Target, an ABM domain-containing protein from an unclassified Cellvibrio: MAITRINNFEAKVGSEQKLYEFLQSVISVVKNCPGCIGCQLLRSTENSANLVIVEQWDSIEAHRNAASAIPPEQLKAAYDFFATPPSGSYYTE

Starting nanobody, numbered sequentially along its chain: QVQLVESGGGLVQAGGSLRLSCAASGFTSSEGRLYWYRQAPGKEREWVAAILMDDTGIEYADSVKGRFTISRDNAKNTVYLQMNSLKPEDTAVYYCYVYQYLDYWGQGTQVTVSA

Modelled complex:
């Protein structure tokens, strides 16, 4: 049964475009990971600092395994862009 | 796999101090950011302090600046939250949280500050 992962991000003032570009790079890695059905980066129309990645996975385990594909140095560079800690949750229909 | 275990919570009078610990396994000093969150009864979780595991990205929420200090001990792979000048409003369950593409939560430790 497919699993939806919704990840929430908030950029610091002035870091909105840098965060967007970083998240695009995350998507280009994640979409090729085993068990990824699809993923999409969204911007909030109400607040450009708020971004969401919606991912579809074969399983929760597939999503957890994808973490190893994210280079730690790229993620470290992005921490300065976050106004608040990123968060996410799993959903099913 | 990252595992997080908090300790050091308890009951303290207003104006007092506590030191919380978060023992992390599967987590290295150069690879993640650790946050301390808290959740008071009936309220949403809020982050209060953050540190990069290489000591470079220390941040505090405005509500705790000047009173709380986050630090780490590389040898023990442990992050600390020193809480001074505690107020009843600081009463909450305190959690450590790591974001490393995945989100890892500890079980939490209760801090109660009496008037």
């Amino acid at each position: 049964m497919a699993i939806t992962r919704i990840n929430n991000f908030e950029a610091k003032v002035g870091s909105e475009q840098k965060l967007y570009e970083f998240l695009q790079s995350v998507i280009s890695v994640v979409k090729n990971c085993p068990g990824c059905i699809g993923c999409q980066l969204l911007r909030s129309t109400e607040n450009s600092a708020n971004l969401v990645i919606v991912e579809q996975w074969d399983s929760i385990e597939a999503h957890r395994n994808a973490a190893s594909a994210i280079p730690p140095e790229q993620l470290k560079a992005a921490y300065d862009f976050f106004a608040t800690p990123p968060s996410g949750s799993y959903y099913t229909e | 796999q990252v595992q997080l275990v908090e300790s050091g919570g308890g009951l303290v009078q207003a104006g007092g101090s506590l030191r919380l610990s978060c023992a992390a396994s599967g987590f290295t000093s150069s690879e993640g950011r650790l946050y301390w969150y808290r959740q008071a009864p009936g309220k949403e979780r809020e982050w209060v302090a953050a540190i990069l595991m290489d000591d470079t990205g220390i941040e505090y929420a405005d509500s705790v600046k000047g009173r709380f200090t986050i630090s780490r001990d590389n040898a023990k792979n442990t992050v600390y939250l020193q809480m001074n000048s505690l107020k009843p409003e600081d009463t909450a369950v305190y959690y450590c949280y790591v974001y490393q593409y995945l989100d890892y939560w500890g079980q939490g430790t209760q801090v109660t500050v009496s008037a």

All structures and changes in binding described here are computed predictions, and none has been checked by measurement.

## Trial 1: Y35F and Y97W

Judge the Y35F/Y97W variant against the reference, meaning the best design so far, here the starting nanobody: does predicted binding drop?

Result: Yes, it drops sharply. In the reference, binder Y35 in CDR1 and Y97 in CDR3 both rest against target P85, and Y97 hydrogen-bonds to the backbone of target P86. Aromatic faces generally pair well with proline rings. The variant cannot be placed reliably on the target, and neither mutation can be blamed alone. Both are discarded.

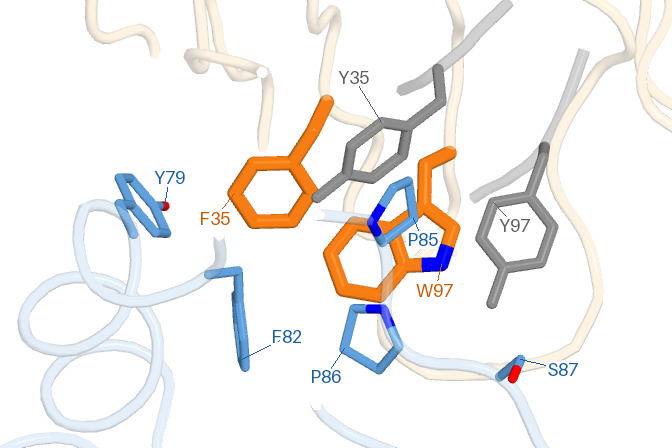
Y35F and Y97W near target Y79, F82, P85 and P86, with old side chains in gray, new ones in orange and target residues in blue. Throughout, dashed lines are the polar contacts of just the one model drawn; the text counts only contacts that most of the models share.

## Trial 2: Q100I

Would one anticipate the Q100I variant to bind less well than the reference?

Result: No, comparable binding is predicted. At this CDR3 position, glutamine and isoleucine alike only graze target A67, L75 and Y79. A hydrophobic side chain probably gains little when so little of it meets the target. The reference keeps Q100.

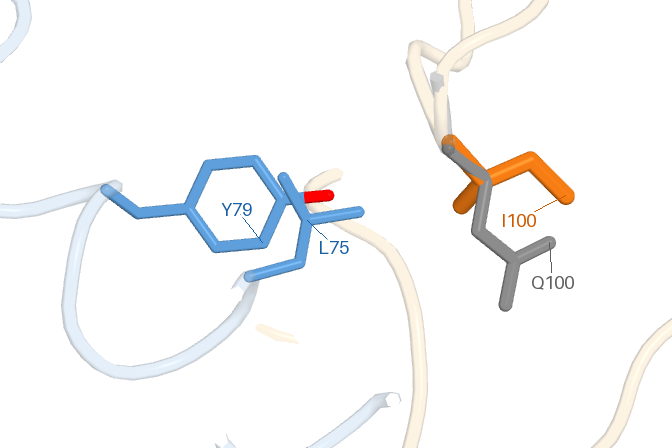
Q100I beside target L75 and Y79.

## Trial 3: Y99L

Is predicted binding worse or better with Y99L?

Result: Much worse. Binder Y99 in CDR3 lies against target P86 and makes a backbone hydrogen bond to target Y79. With leucine, no dependable binding mode emerges. Leucine offers the same backbone groups, so the loss likely comes from replacing a broad ring with a smaller, branched side chain. Y99 stays.

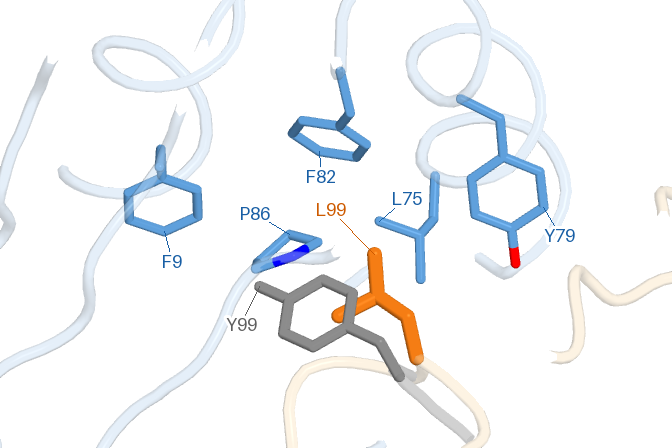
Y99L among target F9, L75, Y79, F82 and P86.

## Trial 4: S30V and Y101T

Should the S30V/Y101T variant be considered a downgrade from the reference?

Result: Yes, a predicted downgrade. Binder Y101 in CDR3 nestles among target V30, H63, A66, A67 and I70 and hydrogen-bonds to E55 and H63. Threonine still touches target A67 and forms backbone-mediated hydrogen bonds with it and R5, while binder Y99 picks up target S87. These gains apparently cannot replace the ring's wide contact. Binder position 30 in CDR1 has no lasting contact as serine or valine, so Y101T is the likelier cause, though it is not isolated. Neither mutation is kept.

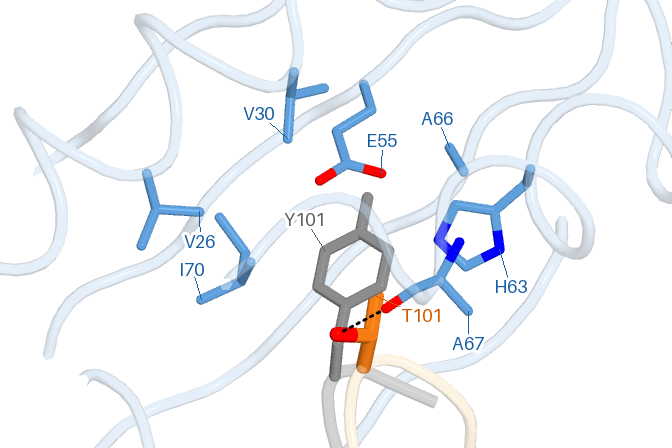
Y101T with target V30, E55, H63, A67 and I70.

## Trial 5: Q100L and Y101D

If Q100L and Y101D are made, does binding suffer?

Result: Yes, it is predicted to suffer badly. Binder Q100 only skims the target, whereas Y101 fills a largely nonpolar pocket. Aspartate would vacate much of that space and bring a negative charge toward target E55. This is only an inference, since the mutations come together and the variant has no trustworthy modelled complex. The reference stands.

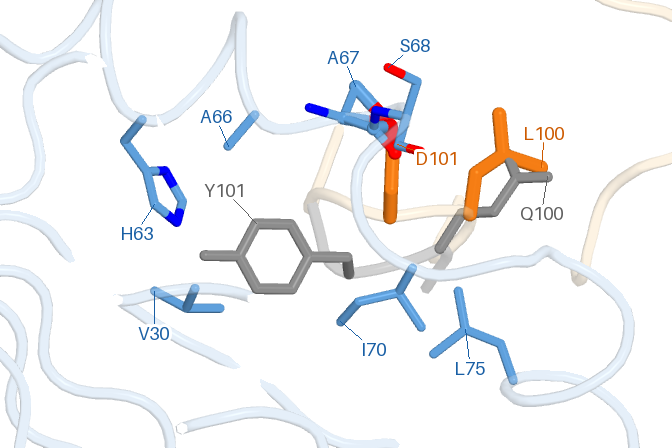
Q100L and Y101D near target V30, H63, A67, I70 and L75.

## Trial 6: R33M and Q100N

Would the R33M/Q100N variant bind less well than the reference?

Result: No, it is predicted to bind better. Binder R33 in CDR1 leans on target Y79 and hydrogen-bonds to its backbone. Methionine stays against Y79 and bonds to it through its own backbone, while binder N100 remains as peripheral as glutamine. Elsewhere, binder T56 gains a hydrogen bond to target K76, and binder Y99 settles against target Y79. An uncharged side chain may suit this aromatic surface near a lysine better than arginine does, but the credit belongs to the pair. Both mutations enter the reference.

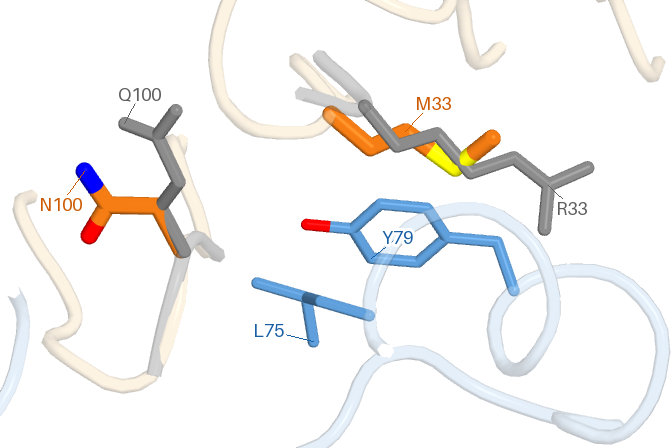
R33M and Q100N beside target L75 and Y79.

## Trial 7: Y97M

Judge the Y97M variant: does predicted binding drop?

Result: Yes, steeply. Binder Y97 covers target P85 and hydrogen-bonds to the P86 backbone, whereas methionine hardly reaches either. Binder W47 also loses contact with target T84, and binder D103 loses a hydrogen bond to the backbone of target G88. Tyrosine's combination of ring and hydroxyl seems to steady this whole region, and the reference keeps it.

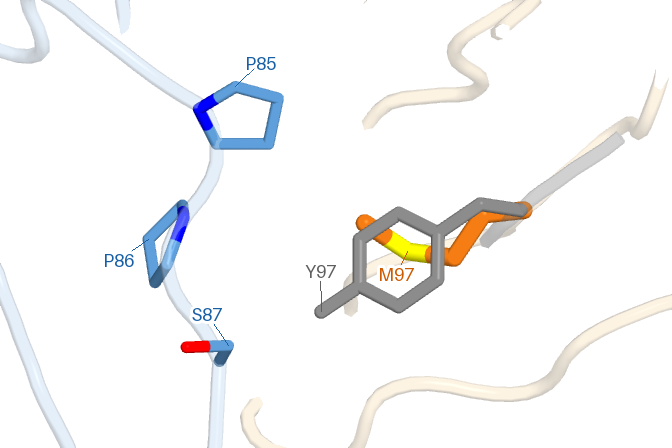
Y97M next to target P85, P86 and S87.

## Trial 8: Y99E

Would one anticipate weaker binding from the Y99E variant?

Result: Yes, far weaker binding is predicted. Binder Y99 now contacts target Y79, F82 and P86. The glutamate variant finds no convincing fit, plausibly because this nonpolar patch cannot compensate a carboxylate for the water it must shed. The mutation is discarded.

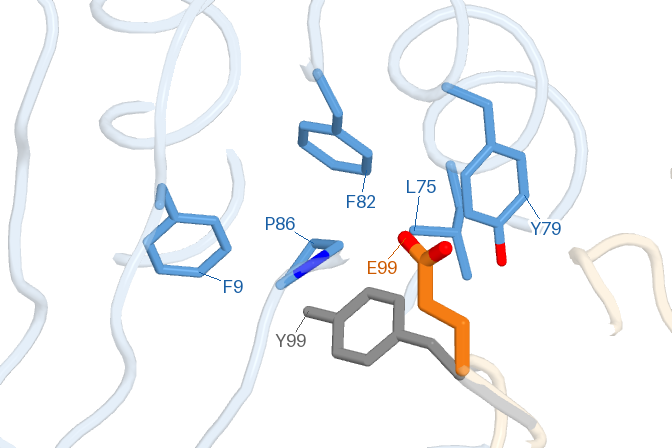
Y99E, laid onto the reference's pose, among target F9, L75, Y79, F82 and P86.

## Trial 9: Y35L and Y99F

Is predicted binding worse or better with Y35L and Y99F?

Result: Far worse. Y35L removes the binder ring that meets target P85, while Y99F retains a ring for target Y79, F82 and P86 and loses only a hydroxyl. Y35L is chemically the larger change, but the effects are not separated, and the modelled complex is too uncertain to show new contacts. Both tyrosines stay.

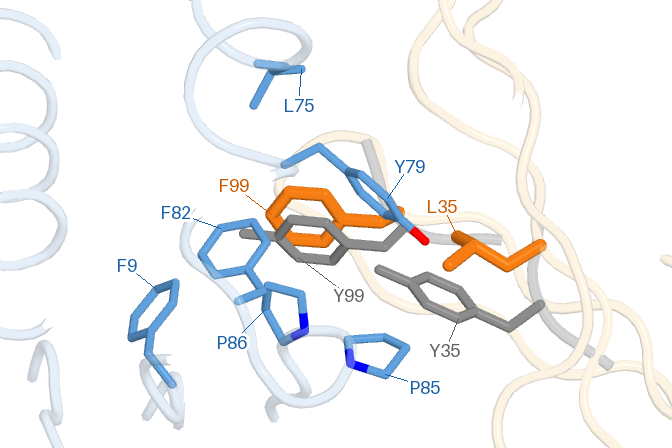
Y35L and Y99F with target F9, Y79, F82, P85 and P86.

## Trial 10: Y99E and N100Y

Should the Y99E/N100Y variant count as a downgrade?

Result: Yes, a severe predicted downgrade. As with Y99E alone, the ring facing target Y79, F82 and P86 is gone and no reliable complex emerges. A tyrosine at the loosely engaged binder position 100 brings no rescue, suggesting that the ring is needed at position 99 itself. The reference is unchanged.

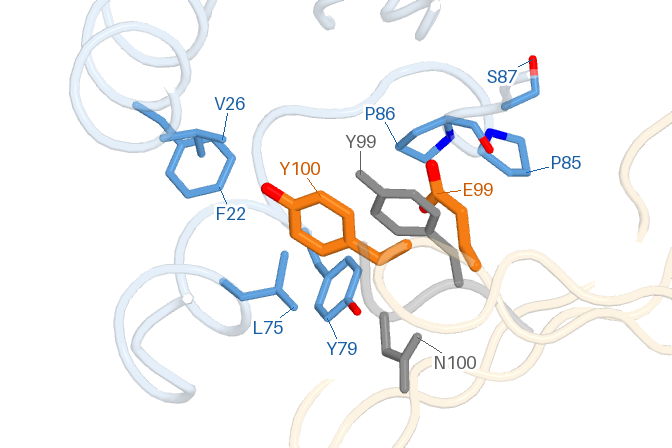
Y99E and N100Y, laid onto the reference's pose, near target F22, V26, L75, Y79 and P86.

## Trial 11: Y101F and L102A

If Y101F and L102A are made, does binding suffer?

Result: No, it is predicted to hold steady. Binder F101 gives up tyrosine's hydrogen bond to target E55 and its contact with V30, H63 and A66. It keeps target A67 and I70, reaches F22, V26 and L75, and makes a backbone hydrogen bond to R5. Next door, alanine largely surrenders leucine's hold on target H63, R64 and A67.

Binder M33 gains target L75, F82 and P86, although M33 and binder T56 lose their hydrogen bonds. New nonpolar contact appears to balance the losses. Neither mutation is carried forward.

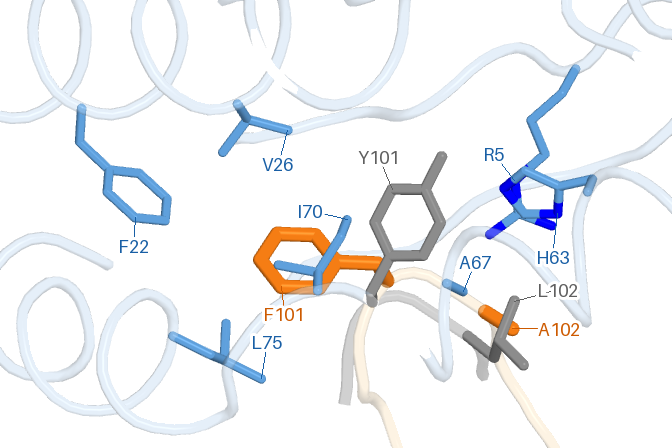
Y101F and L102A among target R5, F22, V26, H63, A67 and I70.

## Trial 12: E31D and M33F

Would the E31D/M33F variant bind less well than the reference?

Result: No, it is expected to bind about as well. In CDR1, binder D31 meets target P72 more firmly than E31 does, and binder F33 extends beyond target Y79 to L75, K76 and F82. However, the backbone hydrogen bonds from binder positions 33 and 99 to target Y79 disappear, as does the bond from binder T56 to target K76. The exchange looks roughly even, and the reference keeps E31 and M33.

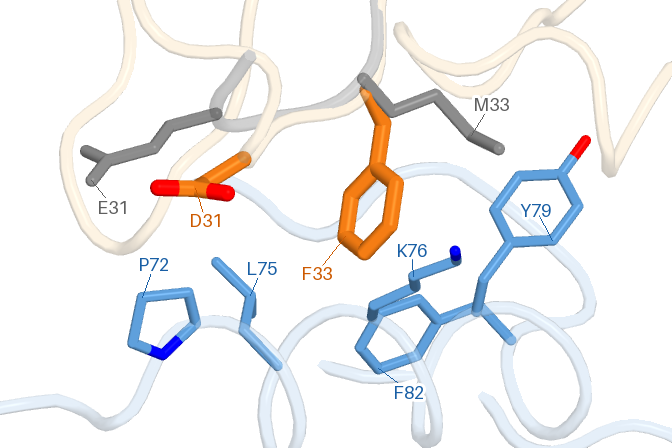
E31D and M33F with target P72, L75, K76, Y79 and F82.

## Trial 13: Y35H

Judge the Y35H variant: does predicted binding drop?

Result: Yes, it drops a long way. Binder Y35 sits against target P85, and with histidine the nanobody has no well-defined placement. This lone mutation shows that position 35 matters in its own right. The smaller, more polar ring probably covers the proline poorly. Y35 stays.

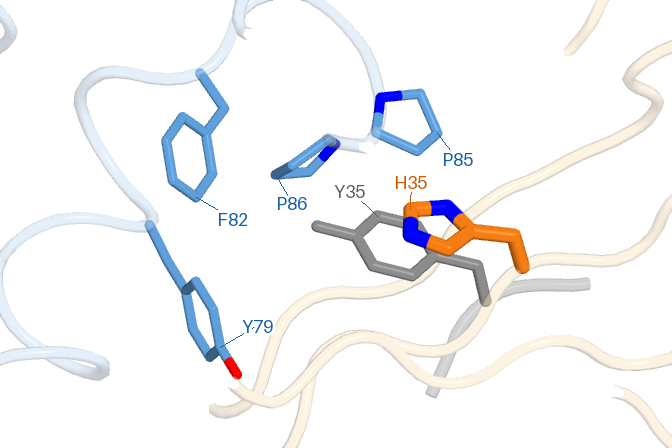
Y35H near target Y79, F82, P85 and P86.

## Trial 14: Y99W

Would one anticipate the Y99W variant to bind less well than the reference?

Result: No, better binding is predicted. Tryptophan preserves tyrosine's contacts with target Y79, F82 and P86, including the backbone hydrogen bond to Y79, and also reaches F9 and L75. The larger ring system seems to fill this hydrophobic hollow more completely, consistent with the poor showing of leucine and glutamate. Binder Y101 also gains target V26, although binder E59 comes near the similarly charged target D80. Y99W joins the reference.

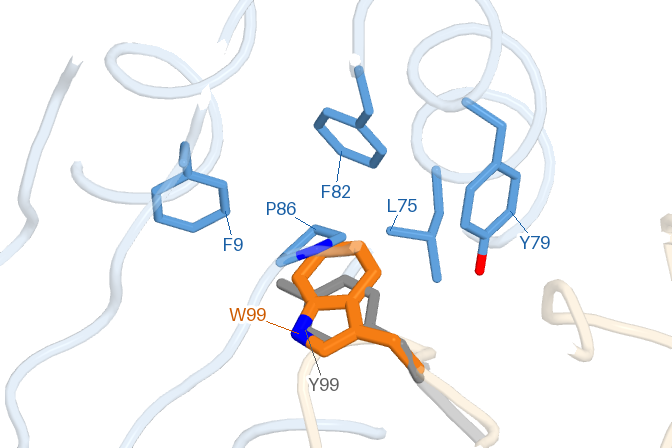
Y99W among target F9, L75, Y79, F82 and P86.

## Trial 15: G32Y and D54T

Is predicted binding worse or better with G32Y and D54T?

Result: Better. The mutated residues' own contacts do not explain why. Binder Y32 in CDR1 only brushes target Y79, as glycine does, and D54T in CDR2 gives up a salt bridge to target K76.

Nearby, binder S29 gains target P72 and binder E31 gains target K76, so CDR1 may be seated more favorably. Yet E31 also approaches the negative target E73, and binder M33, W99 and Y101 each lose some contact. Both mutations enter the reference, with their separate contributions unknown.

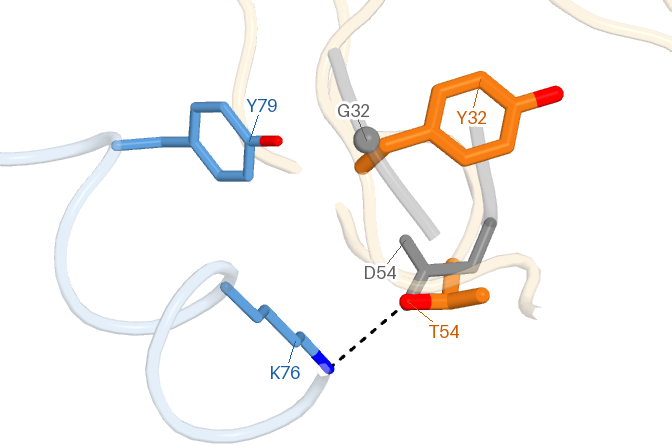
G32Y and D54T beside target K76 and Y79.

## Trial 16: Y35W

Should the Y35W variant be considered a downgrade from the reference?

Result: No, it is predicted to be essentially a lateral move. Tryptophan keeps tyrosine's contact with target P85 and adds Y79 and P86. Meanwhile, binder E31 trades a salt bridge with target K76 for a hydrogen bond to the backbone of target E73, which may offset the gain. A larger ring appears to be tolerated, but the reference keeps Y35.

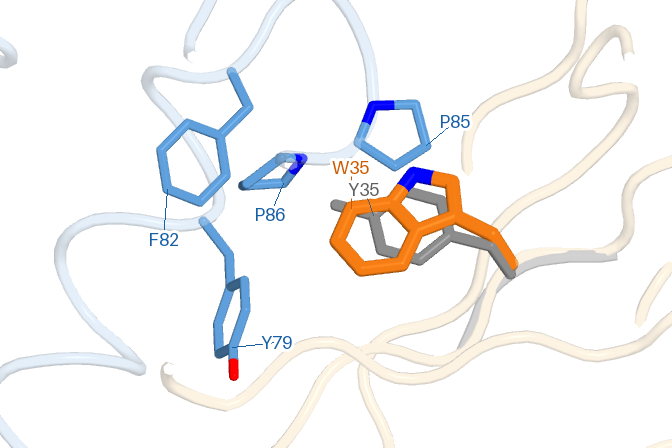
Y35W near target Y79, F82, P85 and P86.

## The resulting design

The best design carries G32Y, R33M, D54T, Y99W and Q100N. It is predicted to bind far better than the starting nanobody, and its interface is modelled with confidence.

Final sequence: QVQLVESGGGLVQAGGSLRLSCAASGFTSSEYMLYWYRQAPGKEREWVAAILMTDTGIEYADSVKGRFTISRDNAKNTVYLQMNSLKPEDTAVYYCYVWNYLDYWGQGTQVTVSA

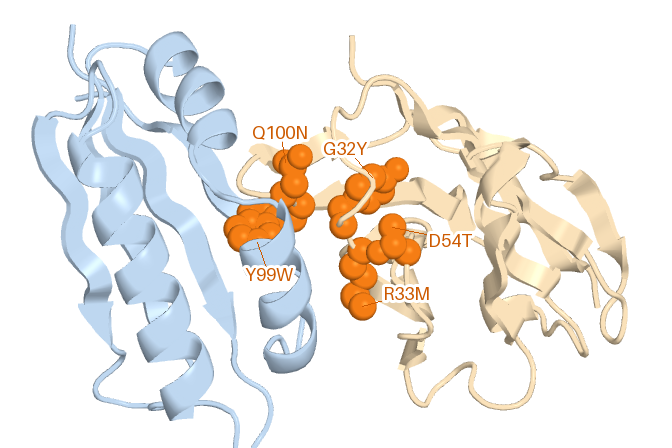
The whole final complex, with the target in pale blue, the binder in pale orange and side chains that differ from the start as orange spheres.

What does this target want from a binder? The predictions favor large aromatic side chains on its nonpolar patches. At binder position 99, tryptophan does best of those tried, spanning target F9, L75, F82 and P86. Around target P85, they favor tyrosine at binder position 97, which also bonds to the target's backbone, and tyrosine or tryptophan at 35, alongside framework Y37 and W47. The pocket by target A67 and I70 suits tyrosine at binder position 101, with phenylalanine comparable when paired with L102A.

Around these anchors there is more freedom. Binder position 100 is only lightly engaged, and the predictions favor M33 with N100, and Y32 with T54, each as a pair. Modelled salt bridges link binder E31 and D55 to target K76, binder E59 to target K12, and binder D103 to target R5, though no trial isolates their value.

The changes to avoid, by these predictions, are those that shrink an aromatic anchor or give it a charge: histidine at binder position 35, methionine at 97, leucine or glutamate at 99, and probably threonine or aspartate at 101.